# Side-chain changes in a minibinder against a CinA C-terminal domain

The target is a CinA C-terminal domain-containing protein from the FCB group of bacteria. The binding site spans its first and last helices and a neighboring strand.

Target sequence: MRAKMNLAEDLGRILVSRRETIAVAETTTGGLISASIVAIPGSSAYYDRGIVAYSKASKIEALAIEAGELERAGAVSEETAKLLSEAIRKVSGTTYGLAETGIAGPVRGRSPKPIGTVHIALAGPGGTEVETLLLEGDRETIQQGISKKAIMFAISRLG

Starting binder, 91 residues: MKKEEYKEIEKLLDKIAEKISKKSKKAGKEFLKYRKELLKIAKKAQKDDKYLNELSDLFLKAIAKFKKKFSDALEDMERVYDIINDARERA

Computed backbone of the complex, before any changes:
Amino acid sequence: MRAKMNLAEDLGRILVSRRETIAVAETTTGGLISASIVAIPGSSAYYDRGIVAYSKASKIEALAIEAGELERAGAVSEETAKLLSEAIRKVSGTTYGLAETGIAGPVRGRSPKPIGTVHIALAGPGGTEVETLLLEGDRETIQQGISKKAIMFAISRLG
Amino acid sequence: MKKEEYKEIEKLLDKIAEKISKKSKKAGKEFLKYRKELLKIAKKAQKDDKYLNELSDLFLKAIAKFKKKFSDALEDMERVYDIINDARERA
């Protein structure tokens, strides 16, 4: 428990020191990123909101993403992670928007990509960065891994 | 911190230093000062877990200082941070 909080504590210290804020759009993690962040006392100083935009409709309605863009990008892609991160940043008015989309399994769905594929994006004042990873494990292990990697990605790319 | 983790951090810091030095010899010399102190703390962290937070804090300072101008080293920096955090999670 204390060890799982280390990344979220590091993120919070950096954001506080920079007087910057963050919001999160989650799909595959189902809220695990946001849960890790809010577990830190005082996180309300830098964390604005998390939206779990699981369905196509929720991405359009909650995040104001254009339907045509989602259709072209597909559910699991670098472009969709970018769209999610930029959208959550815009609707929240935060310094950064962090997003992920991926495939936790055990069913791959319609994607040609392997189980464990995840795209993580961070939108900020300097633009949007995206990372693609391939994680191993069962559904829960992959979801926890995405949460860890998303927070690490934010920490390393802020500024 | 495990012996294997220390060795991998050492190798990654060398790779980062090389990438930075290729673009700027001045910046490379500055990074080598961070490398020296990081390895000193990482060695202590092999014997005493309390040094892991100090190691993490110093490395985050290095990331902040070098990432903008030396983005081609960023992946290696992220791997070092990942190793440090694996050790912190076990502590």

None of these binders has been made or tested, so all structures and binding effects here are predictions.

The binder meets the target with helices 3 and 4. Each mutant is built on, and compared with, the best design so far, called the baseline.

## Helix 4 and the target's lysines

Variant D82E shows a predicted gain in affinity. Binder D82 forms salt bridges with target K148 and K149 and rests against M152, while E82 keeps only the K149 and M152 contacts. The longer side chain may reach K149 more comfortably, although the contacts alone don't explain the gain. D82E joins the baseline.

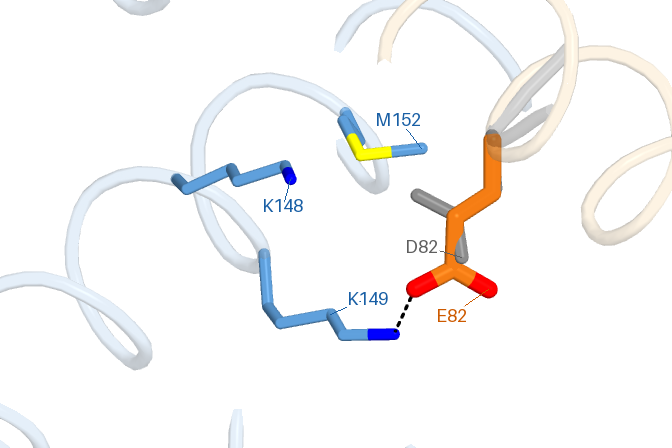
D82E beside target K148, K149 and M152, with the old side chain in gray, the new one in orange and target residues in blue. Here and below, any dashes link polar atoms that lie close in one sampled model; the text goes by what most predictions agree on, which may be fewer bonds.

Modeling suggests that with E82V the binder loses much of its affinity. No reliable bound structure emerges, so valine's contacts are unknown. A short, uncharged side chain cannot replace the salt bridge to target K149, and its beta branching may also destabilize the helix. E82 stays.

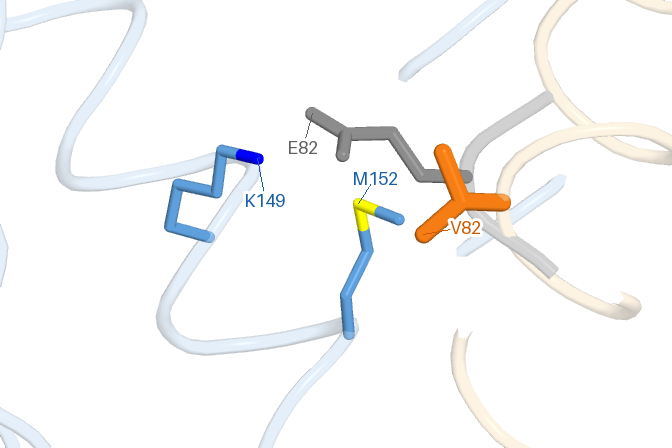
E82V with target K149 and M152.

The predicted interaction between the target and the D86E variant is essentially unaffected. Binder D86 pairs with target K148, whereas E86 has no lasting partner. That salt bridge seems to contribute little, perhaps because binder E89 can also reach K148. The baseline keeps D86.

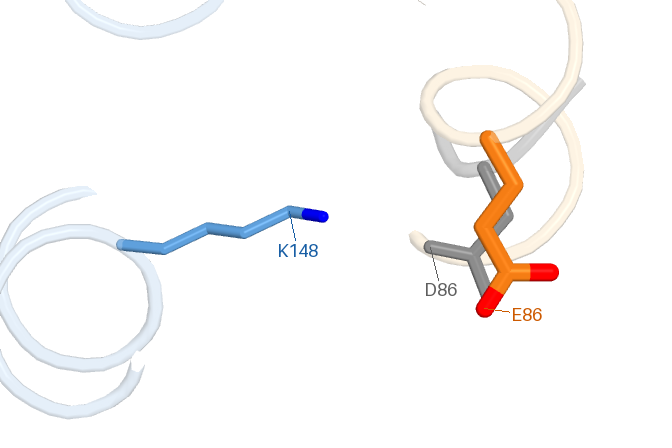
D86E with target K148.

## Across the target's helices

I63Q on the binder moves predicted binding up from the baseline. On helix 3, I63 sits against target S156, while Q63 only grazes I155 and S156. Elsewhere, binder S56 gains a hydrogen bond to target D10. A polar amide may suit the surroundings of a serine better than isoleucine does, or the helix may settle differently. I63Q is carried forward.

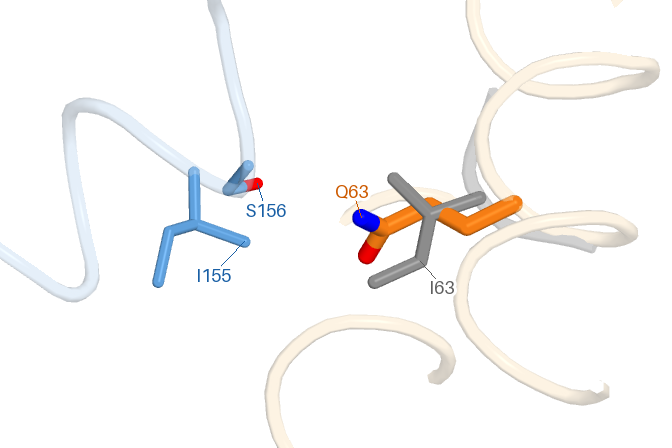
I63Q with target I155 and S156.

Variant N85M shows a large predicted loss in affinity. Both asparagine and methionine lie against target L7 from helix 4, so the contacts offer no clear explanation. The spot may simply suit a compact polar residue better than a long hydrophobic one. N85 stays.

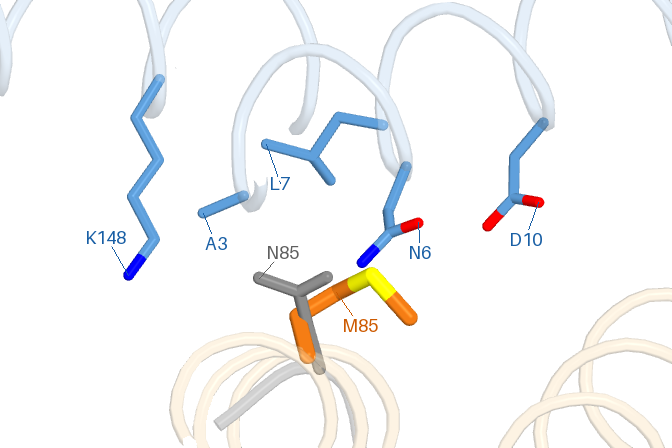
N85M among target A3, N6, L7, D10 and K148.

Modeling suggests that Y81I costs the binder a great deal of affinity. Binder Y81 spans both target helices, laying its ring against L7, M152 and I155 and hydrogen bonding to D10. The mutant cannot be placed on the target with confidence. Isoleucine is hydrophobic too, but presumably cannot stand in for the broad ring and its hydroxyl. Y81 is retained.

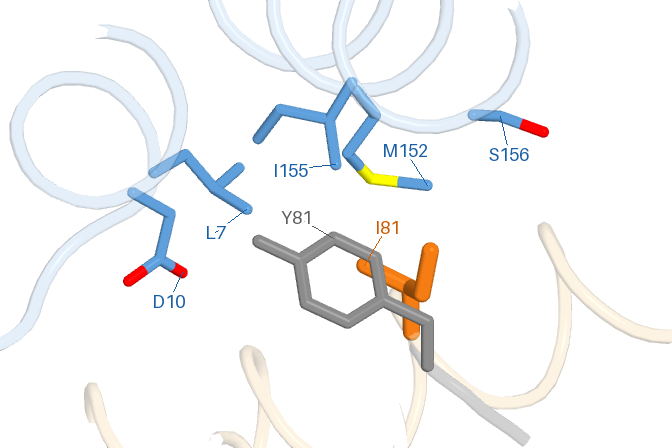
Y81I with target L7, D10, M152, I155 and S156.

## The acidic strand and target D10

The interaction between the target and the E18K/S71R variant is predicted to benefit. Binder position 18, on helix 1, makes no stable target contact with either residue. On helix 4, S71 also lacks a partner, but R71 reaches target E129 to form a salt bridge, despite lying near the positive R157. The bond from binder S56 to target D10 disappears. The new charge pair is a plausible cause, though neither mutation is tried alone. Both enter the baseline.

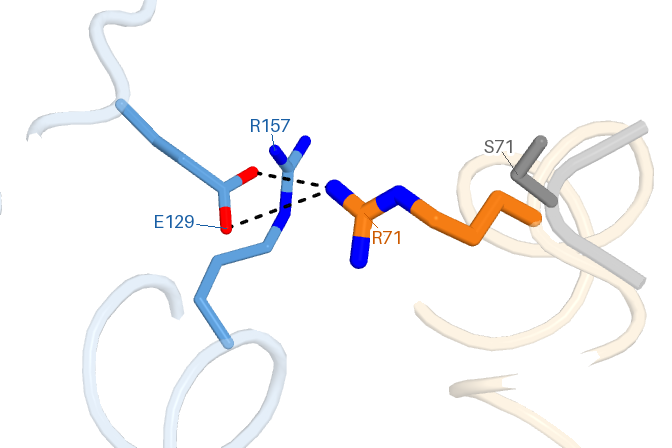
S71R with target E129 and R157.

L60G on the binder sends predicted binding far below the baseline. L60, on helix 3, leans on target D10, and glycine has no side chain to maintain that contact. Binder D57 also ceases to sit near the like-charged D10, but any relief is apparently outweighed. Lost packing and glycine's poor helix propensity are both likely costs. L60 stays.

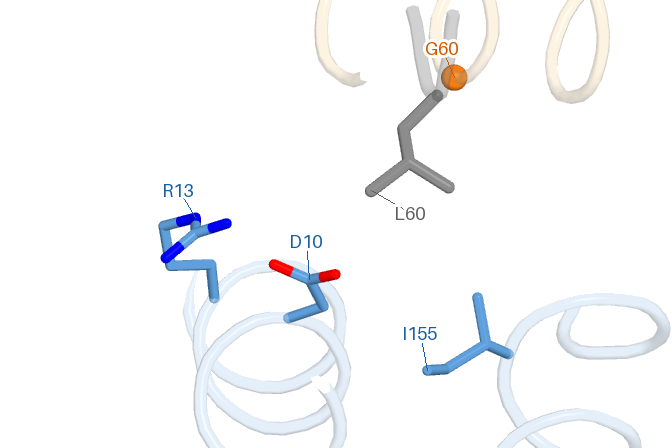
L60G with target D10, R13 and I155.

Variant A62V/E75K shows a computed gain in affinity. Neither alanine nor valine at binder position 62, on helix 3, engages the target. On helix 4, E75 has no steady partner, while K75 forms a salt bridge with target E131 and lies near R157. Reversing the charge beside the acidic strand probably helps, but V62 could also contribute through the binder's own fold. Both are carried forward.

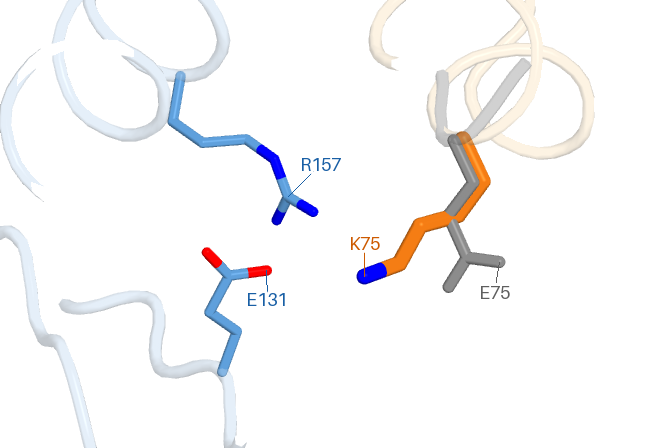
E75K with target E131 and R157.

## Around the target's chain ends

Modeling suggests that with K67H/R88K the binder's affinity falls sharply. From helix 3, K67 hydrogen bonds to the backbone of target I155, S156 and L158. Lysine suits such a place because the end of a helix exposes carbonyl oxygens. H67 keeps only the L158 bond and rests on R157.

On helix 4, K88 preserves the contact with target N6 but lacks R88's salt bridge to D10. New contacts from binder Q63 to target S156 and binder K68 to target G159 don't appear to compensate. Either mutation could be responsible, and neither is kept.

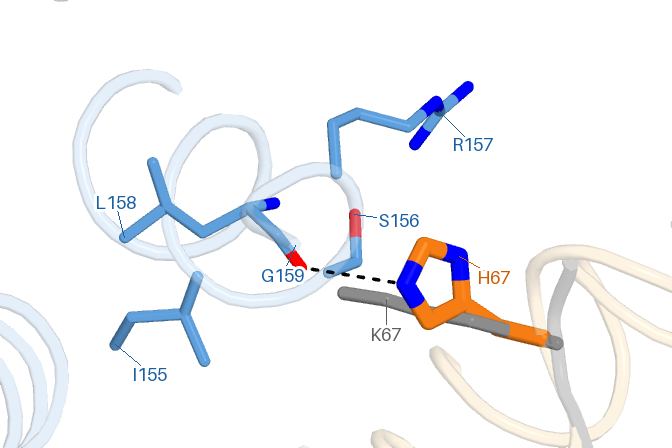
K67H with target I155, S156, R157, L158 and G159.

The predicted interaction between the target and the L74D variant suffers badly. Binder L74, on helix 4, lies against target R157. D74 still touches it and even adds a salt bridge, but brings negative charge close to target E129. Binder K75 loses its pairing with E131, and binder E78 loses its hydrogen bond to S156, although Q63 gains one there. The added charge seems to disrupt more than it provides. L74 stays.

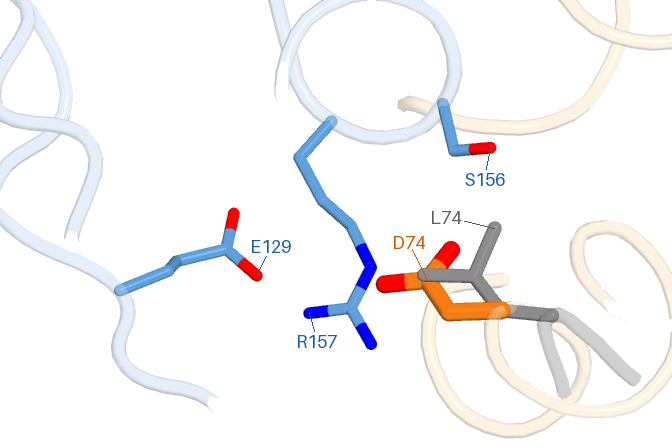
L74D with target E129, S156 and R157.

E78D/R88M on the binder brings predicted binding down from the baseline. On helix 4, the shorter D78 keeps the hydrogen bond to target S156 and the salt bridge to R157, but no longer nestles against S156. M88 still touches target N6 but cannot pair with D10. The bridge from binder K75 to target E131 also goes. The cost cannot be assigned to one mutation, and both are dropped.

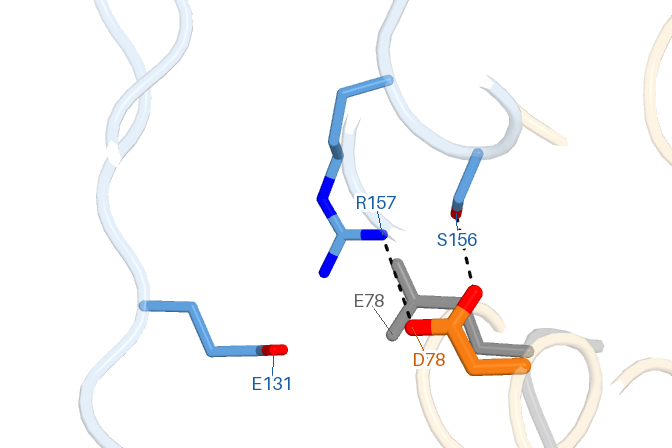
E78D with target E131, S156 and R157.

Variant K67Y/E89D shows a large computed loss in affinity. Y67 trades lysine's backbone bonds at target I155, S156 and L158 for hydrogen bonds to E129 and the backbone of R157. Near the end of helix 4, D89 gives up the salt bridge to target K148 and hydrogen bonds to N6 and the A3 backbone instead. Both mutants that replace K67 fare poorly, which points toward the lysine, but each carries another mutation. The baseline is unchanged.

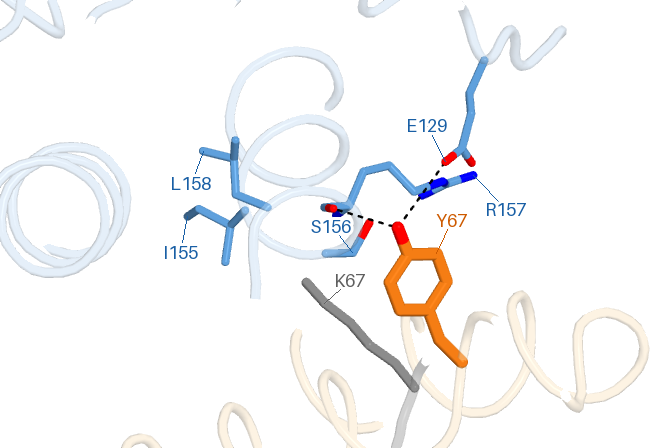
K67Y with target E129, I155, S156, R157 and L158.

Modeling suggests that R71Q/L74Q greatly weakens binding. Q71 loses the salt bridge to target E129, while Q74 stays against R157 and adds a hydrogen bond to it. Binder K67 loses its bond to the target I155 backbone, and binder E78 its bond to S156. As with L74D, a polar residue at 74 may unsettle its neighbors, though losing R71 could matter as much. Neither mutation is kept.

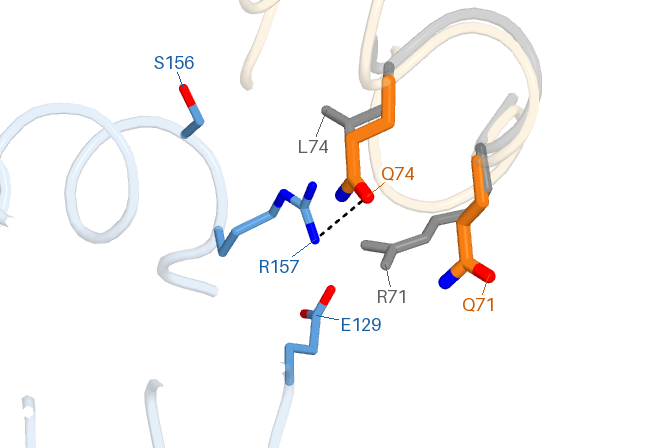
R71Q/L74Q with target E129, S156 and R157.

The interaction between the target and the E78Q variant is expected to suffer. Binder E78 sits near the like-charged target E131, and Q78 turns that into a hydrogen bond. However, the salt bridge to R157 becomes a hydrogen bond too, the bond to S156 is lost, and binder K75 no longer pairs with E131. The negative charge appears to be worth its local repulsion. E78 stays.

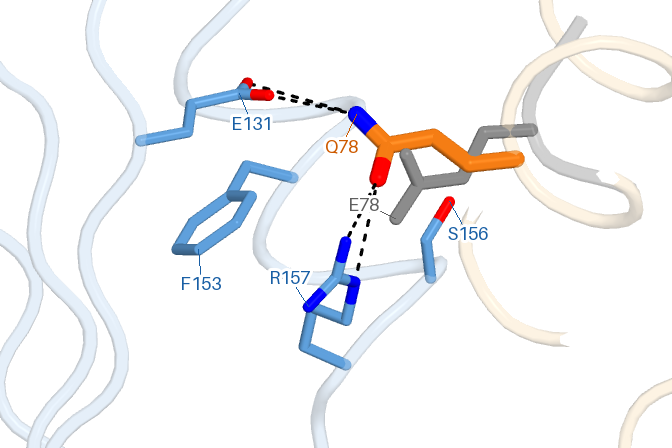
E78Q with target E131, F153, S156 and R157.

## The whole interface

The best design carries E18K/A62V/I63Q/S71R/E75K/D82E. It is predicted to bind far better than the start, with a confidently modeled interface.

Its sequence: MKKEEYKEIEKLLDKIAKKISKKSKKAGKEFLKYRKELLKIAKKAQKDDKYLNELSDLFLKVQAKFKKKFRDALKDMERVYEIINDARERA

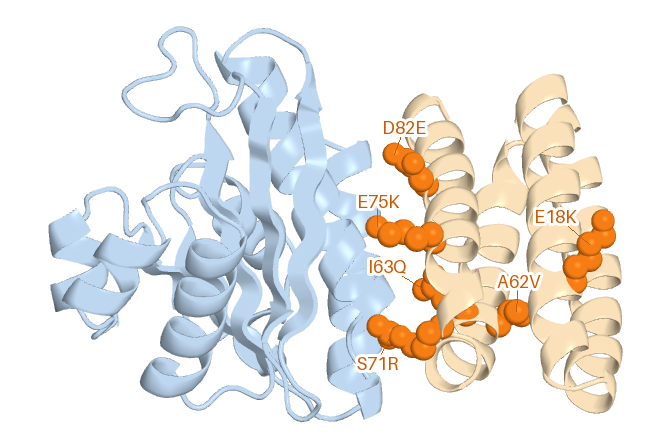
The final complex, with the target in pale blue, the binder in pale orange and side chains that differ from the start as orange spheres.

The predictions favor a binder with tyrosine at 81 spanning the target's helices, leucines at 60 and 74, and a compact asparagine at 85. Around these, they favor matched charges: glutamate at 78 for target R157, glutamate at 82 for K149, and probably long, positive side chains at 71 and 75 for E129 and E131. Glutamine is preferred to isoleucine at 63, and either acid serves at 86. Lysine at 67 for the target's helix end and arginine at 88 for D10 look worth keeping, though that evidence comes only from paired mutations.

The predictions argue against beta-branched replacements at 81 or 82, glycine at 60, methionine at 85, a polar residue at 74 and removing the charge at 78. Near target R157, they favor preserving the existing network over adding a polar contact that disturbs it.